A phenylalanine on a surface loop was the only aromatic residue in this binding site on the anti-sigma F factor antagonist (stage II sporulation protein AA, also listed as an anti-sigma B factor antagonist) from Bacillaceae. The rest of the site was mostly acidic side chains, a pair of serines and a hydrophobic helical patch.

Target sequence: MIAFSIKAISEQEAVICLDGDLDIDSTEVVEENILPEMESYSQITFDFSKVPFVDSSGMGLLLNIVHALHDQHKSIKIINVNEDVQIVFDLLQIPEIIGEDIFL

The starting design was a 78-residue helical minibinder: PPLTPRAVRVVRYVMKRVIEKIKEVENIDPELAERAKRLVDEVNAEDLRQMAIKMFQGVIQGKPFADILEALLAEFGN

Structure prediction before any mutation:
């Protein structure tokens, strides 16, 4: 099960540090804990430095988050993706689907 | 662009892990899941890329996973 912490940069900006695998077991944490915390911020960065593994279920969660935030005119960035996770993102053309500018 | 040897190993691992985890959530027939995992290990890198794209896109689109596995076995099996 994935864990997270939030670093508030300002009242409008937060970094969400993910810790663990982003997969089907992450759904509850993402939907019930992470998503509500993002509502008060307009600029959100997900830090993947402690995410060793992402699968297609986790990708689906991420796509849903990105679409929801974009619908609310919020900014999202993704940083510190490791080589193995990047392989999966590239294979599925995730940067092309949600925007290459999201990835730093 | 072709998958590197490292990418092949990562993709095989990720696909098999997805099969195992979703098998439990959707109560997939264990024999179907095992056949799919064997296929993932057996195909060459070119077929692996196509299989992975189809599996992962189907999951993202919310397709029933048993249907995804049966389609992969039909297309890439034998």
């Amino acid at each position: 099960m994935i864990a997270f912490s939030i670093k508030a940069i300002s009242e409008q900006e937060a970094v969400i540090c993910l810790d663990g695998d982003l997969d089907i077991d992450s759904t509850e944490v993402v939907e019930e804990n992470i998503l509500p915390e993002m509502e008060s911020y307009s600029q959100i960065t997900f830090d993947f430095s402690k995410v060793p593994f992402v699968d297609s279920s986790g990708m689906g969660l991420l796509l849903n988050i990105v679409h929801a935030l974009h619908d609310q005119h919020k900014s999202i960035k993704i940083i510190n993706v490791n080589e193995d996770v990047q392989i999966v993102f590239d294979l599925l053309q995730i940067p092309e689907i949600i925007g290459e500018d999201i990835f730093l | 662009p072709p998958l590197t040897p490292r990418a092949v190993r990562v993709v095989r691992y990720v696909m098999k892990r997805v099969i195992e985890k979703i098998k439990e959530v959707e109560n997939i027939d264990p024999e179907l899941a095992e056949r799919a995992k064997r296929l993932v290990d057996e195909v060459n890198a070119e077929d692996l890329r196509q299989m992975a794209i189809k599996m992962f896109q189907g999951v993202i689109q919310g397709k029933p996973f048993a249907d995804i596995l049966e389609a992969l076995l039909a297309e890439f099996g034998n």

Its first helix ran past the target's Phe53 and several acidic residues, while its third met the target's Ser56, Leu91 and Leu92. All structures and binding outcomes here were predicted by a model, not measured. Each mutant was made from the best design so far, the incumbent, and compared with it.

## Mutant 1: I53L

The binder's Ile53, on helix 3, rested against the target's Leu91. I53L was predicted to be harmless but no improvement, and the starting design stayed. Leucine keeps the size and hydrophobic character of isoleucine, which may have sufficed, although the model could not place this mutant with confidence.

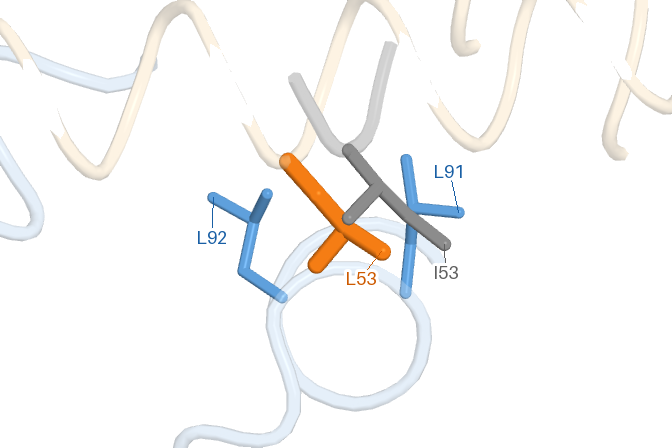
I53L beside the target's Leu91 and Leu92, with the old side chain in gray, the new one in orange and target residues in blue. Here and below, any dashes link polar atoms that lie close in one sampled model; some don't hold up in repeat predictions, and the text doesn't count them.

## Mutant 2: A52P

Next door, the binder's Ala52 only grazed the target's Leu91 and Leu92. With A52P, computed binding went down, and no reliable pose emerged. Proline lacks the backbone NH that a helix uses for hydrogen bonding, so it may have distorted helix 3.

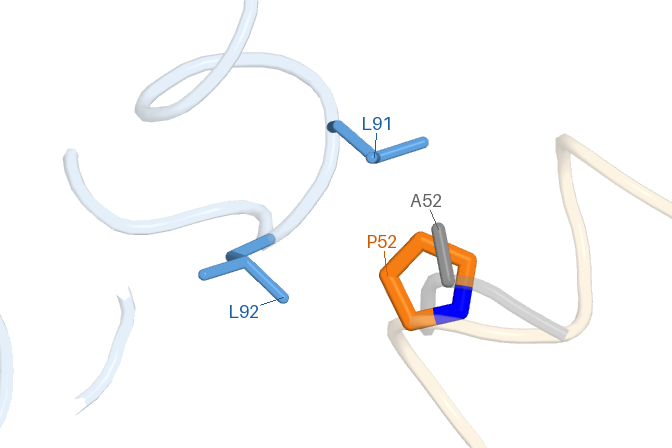
A52P laid onto the incumbent's pose, near the target's Leu91 and Leu92.

## Mutant 3: Y13I

Y13I replaced a tyrosine on the binder's helix 1 that lay against the target's Phe53. The modelled interaction was about as strong as before, and the edit was not kept. The new contacts were uncertain, but the result suggested that an aromatic ring was dispensable here.

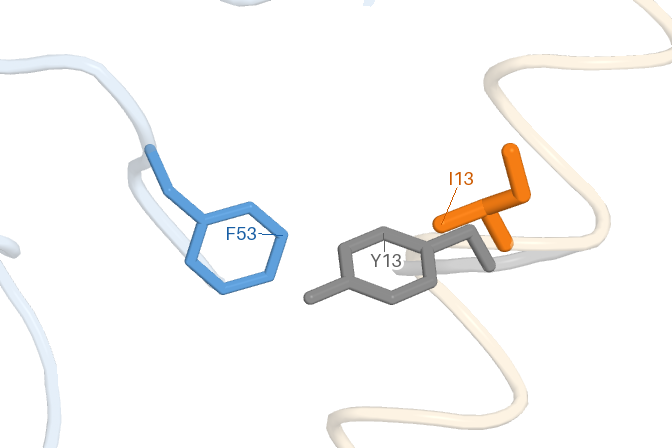
Y13I next to the target's Phe53.

## Mutant 4: I53D

I53D put an aspartate where the binder's Ile53 met the target's Leu91. This mutant was less likely to bind, by the model, and had no dependable pose. A carboxylate is costly to shield from water against a leucine. Together with the tolerated I53L, this pointed to a hydrophobic preference.

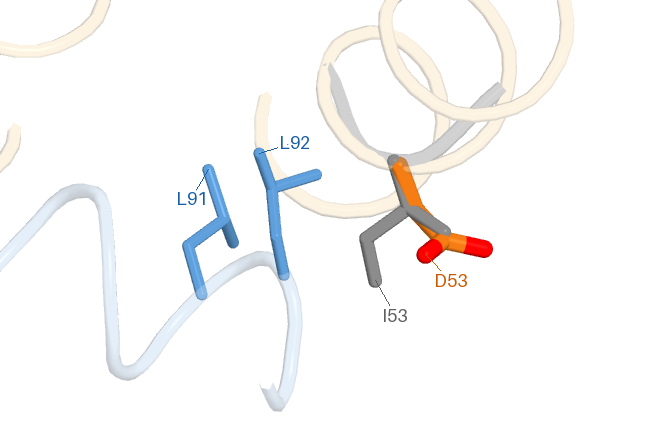
I53D laid onto the incumbent's pose, by the target's Leu91 and Leu92.

## Mutant 5: P1S and Y13R

P1S changed the binder's first residue, which had no steady contact with the target, and Y13R replaced the tyrosine lying against the target's Phe53. Computed binding went up, and this mutant became the incumbent.

Ser1 also stayed clear of the target. The binder's Arg13 formed a salt bridge with the target's Asp84, while its Val11 eased away from the target's Leu91. The new charge pair may have helped, but neither edit could be credited on its own.

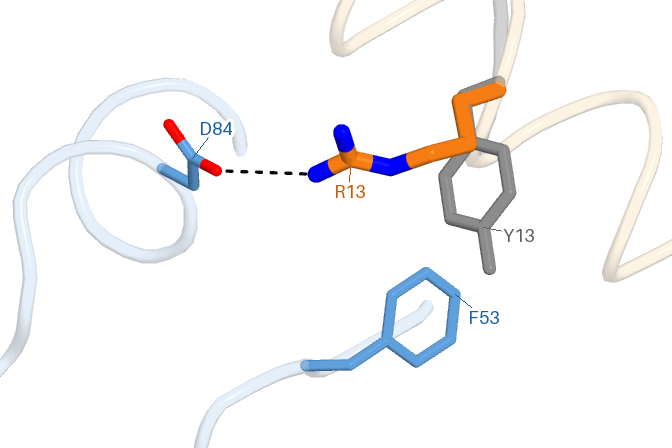
Y13R with the target's Phe53 and Asp84.

## Mutant 6: F56V

Phe56, on the binder's helix 3, nestled against the target's Ser56, Leu91 and Leu92. F56V was expected to be a much weaker binder, and the model found no convincing placement for it. Valine is hydrophobic but probably too short to span the space the ring had filled.

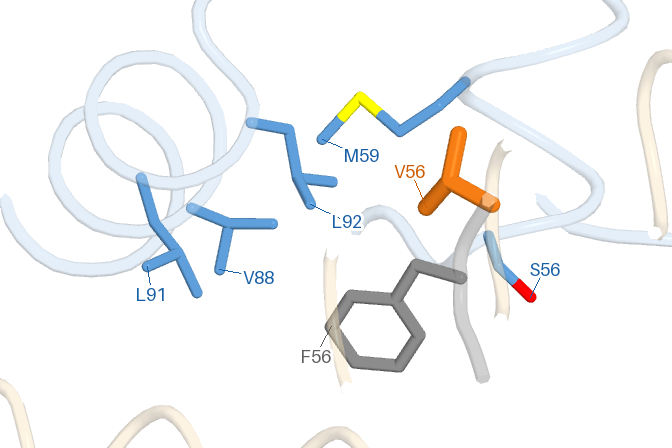
F56V among the target's Ser56, Met59, Val88, Leu91 and Leu92.

## Mutant 7: R17K and V59I

The binder's Arg17 formed a salt bridge with the target's Asp21 and lay against its Phe53, while the binder's Val59 touched the target's Ser56 and Ser57. With R17K and V59I together, the modelled interaction got weaker and the pose was uncertain. Lysine lacks arginine's flat guanidinium group and isoleucine adds bulk, so either edit might have been responsible.

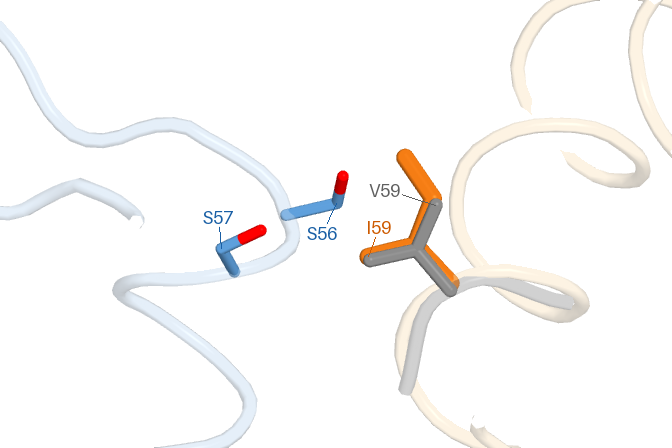
V59I beside the target's Ser56 and Ser57.

## Mutant 8: V11T

In the incumbent, Val11 on helix 1 only brushed the target's Ile87 and Leu91. V11T was predicted to be harmful. Threonine made the same faint contacts, so these did not explain the drop. Its hydroxyl may have been a poor match for such hydrophobic neighbors.

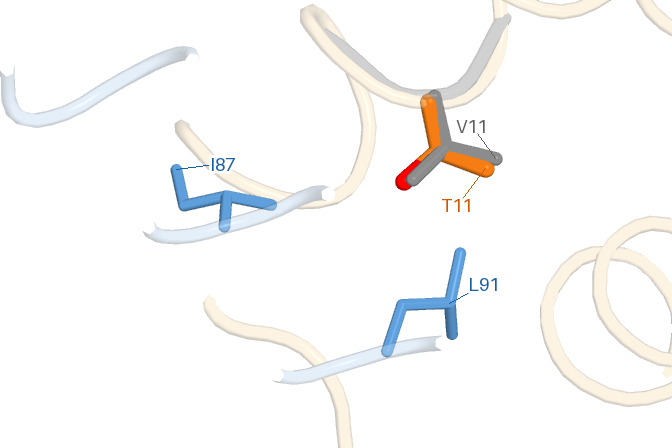
V11T near the target's Ile87 and Leu91.

## Mutant 9: R38A

R38A removed a charged side chain from the binder's helix 2, where it had no lasting contact with the target. Computed binding held level, and the incumbent stayed. Alanine was likewise out of contact. The binder's Val14 lost touch with the target's Asp55, at no apparent cost.

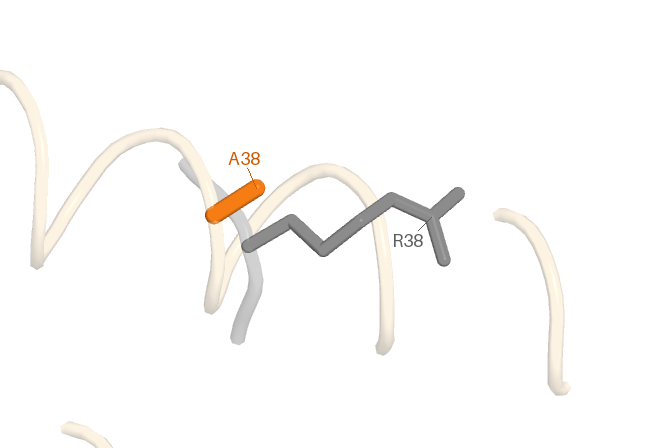
R38A, with no target residue close enough to be drawn.

## Mutant 10: V25A

V25A shortened a side chain on the binder's helix 1 that leaned on the target's Ile24. By the model, the mutant was about as likely to bind, and it was not carried forward. Alanine scarcely reached the target's Ile24, while the binder's Val11 regained contact with the target's Leu91. Either that compensated, or the valine at 25 had contributed little.

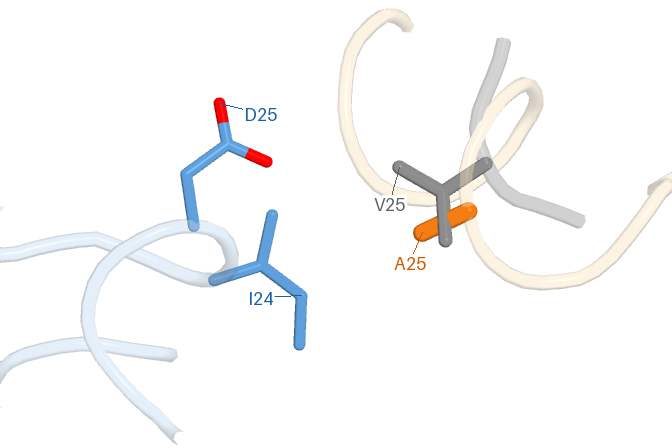
V25A by the target's Ile24 and Asp25.

## Mutant 11: F56L

F56L offered leucine in place of the binder's ring against the target's Ser56, Leu91 and Leu92. Computed binding went down sharply, with no trustworthy pose. Leucine reaches farther than valine, yet it too fell short, suggesting that the spot needed phenylalanine's size or flat shape as well as hydrophobicity.

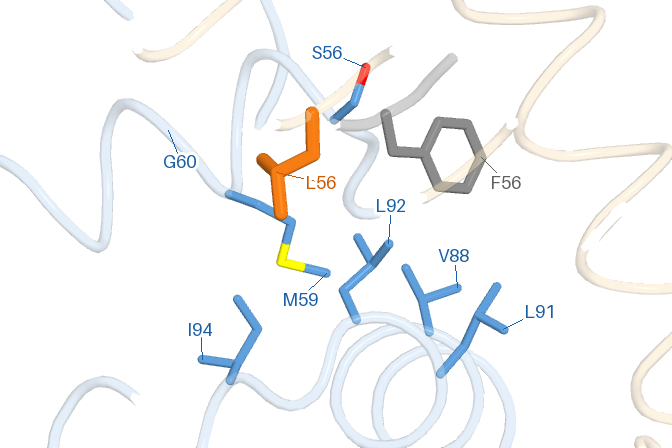
F56L with the target's Ser56, Leu91, Leu92 and their neighbors.

## Mutant 12: R17Y and F56A

R17Y replaced the binder's arginine that engaged the target's Asp21 and Phe53, and F56A cut back the ring that met the target's Ser56, Leu91 and Leu92. The modelled interaction got far weaker, and the placement was unreliable. Given the earlier edits at 56, alanine alone could plausibly have done this, so the tyrosine's share was unknown.

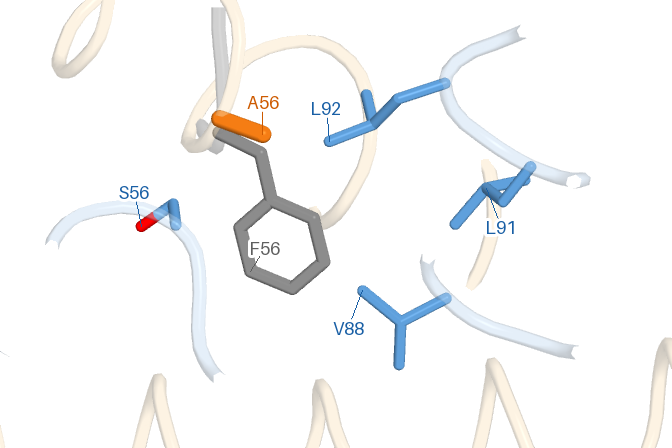
F56A laid onto the incumbent's pose, among the target's Ser56, Val88, Leu91 and Leu92.

## Mutant 13: R13D

R13D reversed the charge of the binder residue that formed a salt bridge with the target's Asp84. The result was expected to be a weaker binder. The model gave no firm pose, but repulsion between the aspartates was a likely cause, since tyrosine, isoleucine and arginine had all been acceptable here.

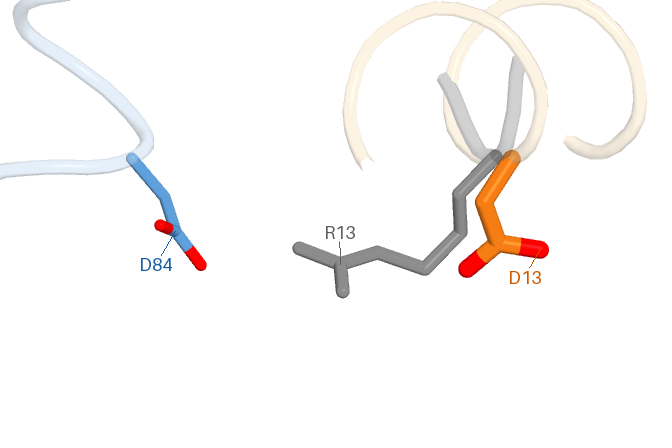
R13D laid onto the incumbent's pose, near the target's Asp84.

## Mutant 14: V59I

This time V59I came alone, enlarging the binder's valine that touched the target's Ser56 and Ser57. It was predicted to be harmful and left the pose in doubt. There may have been too little room for an extra carbon. This edit could also have accounted for the drop in mutant 7, leaving R17K unjudged.

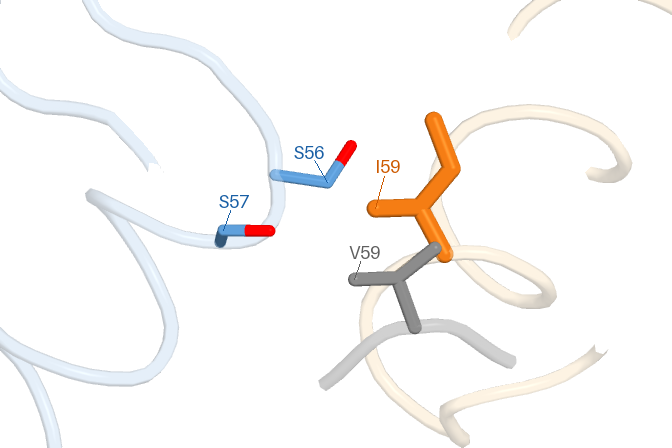
V59I next to the target's Ser56 and Ser57.

## Mutant 15: M51A

Met51, on the binder's helix 3, had no steady contact with the target. With M51A the modelled interaction got stronger, and this mutant became the incumbent. Alanine did not touch the target either, but the binder's Ile60 now met the target's Ser56. The effect was presumably indirect, perhaps because alanine favors helices or let helix 3 settle differently.

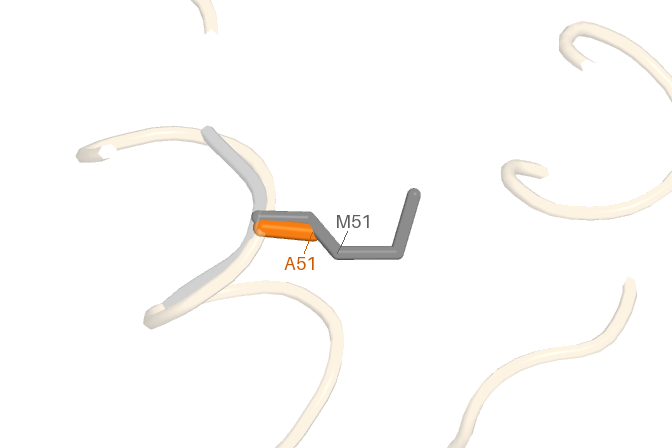
M51A, with no target residue near enough to be shown.

## Mutant 16: R17F

R17F was the sole edit, replacing the binder's arginine that paired with the target's Asp21 and lay against its Phe53. By the model, this mutant was far less likely to bind, and it could not be placed reliably. A ring might still have touched the target's Phe53, but it could not form a salt bridge, which probably mattered beside this acidic loop.

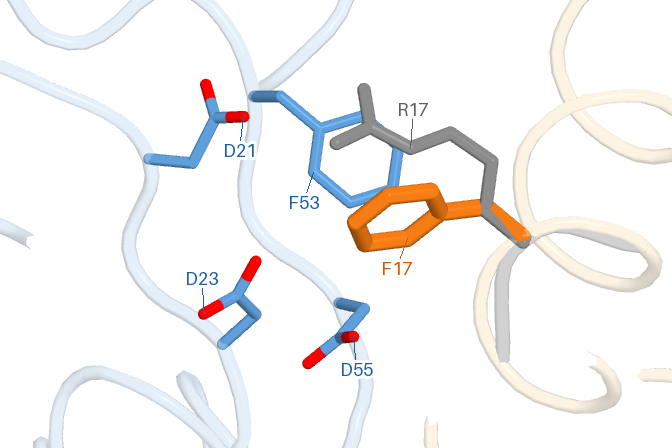
R17F laid onto the incumbent's pose, with the target's Asp21, Asp23, Phe53 and Asp55.

## Mutant 17: R13Y and N44D

R13Y restored the original tyrosine in place of the binder's arginine that paired with the target's Asp84. N44D changed a binder loop residue with no steady target contact. Computed binding was essentially unchanged, and neither edit was kept.

The binder's Tyr13 returned to the target's Phe53, its Asp44 stayed out of contact, and its Arg17 gained a salt bridge with the target's Asp23. Position 13 seemed able to use either partner, which cautioned against crediting mutant 5 to the arginine alone.

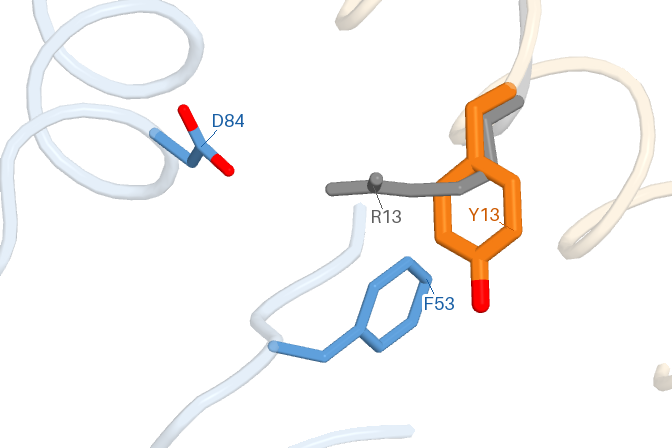
R13Y with the target's Phe53 and Asp84.

## Mutant 18: V18E

Val18, on the binder's helix 1, sat against the target's Asp55, and V18E put an acidic side chain there. Computed binding went up sharply, and this mutant became the incumbent.

Although close to the like charge of the target's Asp55, the glutamate hydrogen-bonded to both the backbone and the side chains of the target's Ser56 and Ser57. These serines begin a helix, where exposed backbone NH groups welcome a carboxylate, and that probably outweighed the repulsion. The binder's Arg17 also gained a salt bridge with the target's Asp23, and its Ile60 reached the target's Leu63.

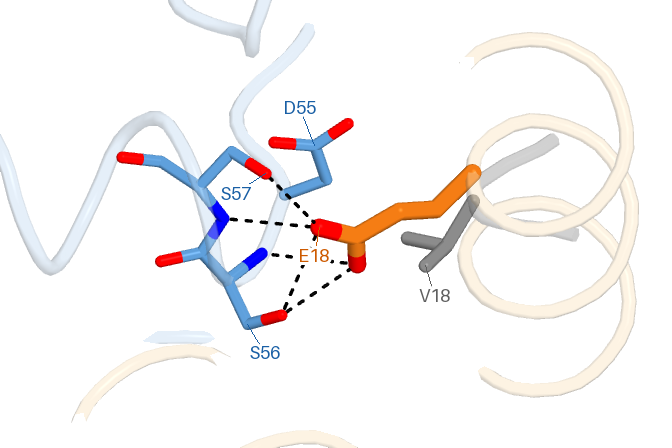
V18E with the target's Asp55, Ser56 and Ser57.

## Mutant 19: E18R

E18R reversed the charge of the binder's glutamate, which lay beside the target's Asp55 and hydrogen-bonded to its Ser56 and Ser57. The modelled interaction got much weaker, and the glutamate stayed.

Arginine formed a salt bridge with the target's Asp55 and still bonded to the serine side chains, but the backbone hydrogen bonds disappeared. The binder's Phe56 gained contact with the target's Ile94, while its Arg17, Val25 and Ile53 lost the target's Asp23, Ile24 and Leu91, respectively. Accepting hydrogen bonds from the backbone, which neither arginine's nor valine's side chain can do, appeared to matter more than complementing the nearby charge.

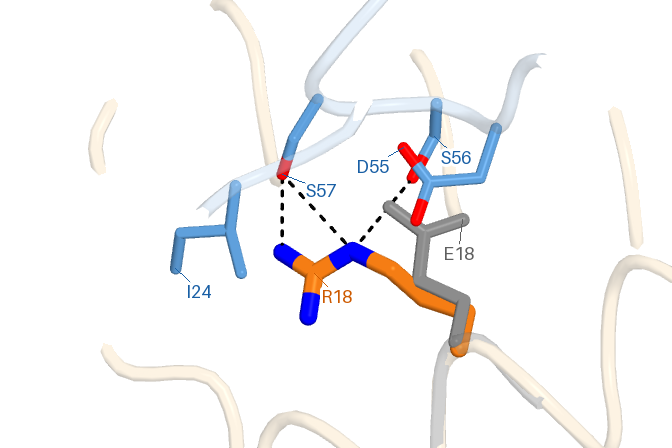
E18R among the target's Ile24, Asp55, Ser56 and Ser57.

## What the predictions favor

The best design overall was mutant 18, carrying P1S, Y13R, V18E and M51A. It was expected to be a much stronger binder than the start, and its interface was modelled with confidence.

Final sequence: SPLTPRAVRVVRRVMKREIEKIKEVENIDPELAERAKRLVDEVNAEDLRQAAIKMFQGVIQGKPFADILEALLAEFGN

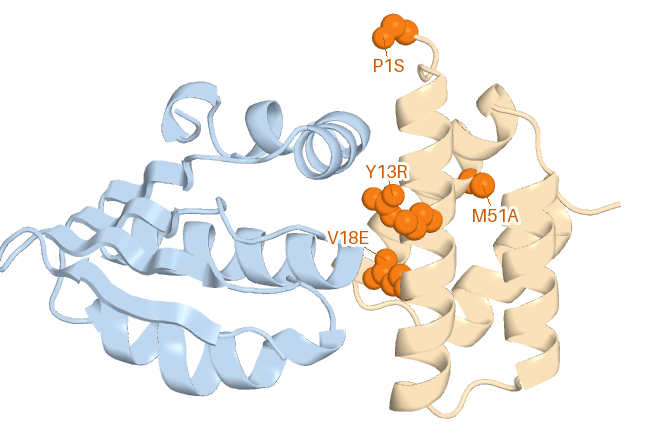
The final complex, with the target in pale blue, the binder in pale orange and the side chains that differ from the start as orange spheres.

The predictions favored three anchors on the binder: glutamate at 18 to accept hydrogen bonds from the target's Ser56 and Ser57, arginine at 17 between the target's Asp21, Asp23 and Phe53, and phenylalanine at 56 against the target's Ser56, Leu91 and Leu92.

Around these, they favored a hydrophobic side chain at binder position 53 and valine at 11 and 59. Arginine or tyrosine served at 13, alanine was tolerated at 25 and 38, and alanine beat methionine at 51. The binder's Arg6 and Lys21 formed salt bridges with the target's Glu83 and Asp84 and its Asp23 and Asp25, respectively, but were never varied.

The binder changes to avoid, by the model, were a smaller side chain at 56, phenylalanine at 17, arginine at 18, aspartate at 13 or 53, proline at 52, threonine at 11 and isoleucine at 59. Positive charge generally suited this acidic site, but where the serines began their helix, the predictions favored a carboxylate.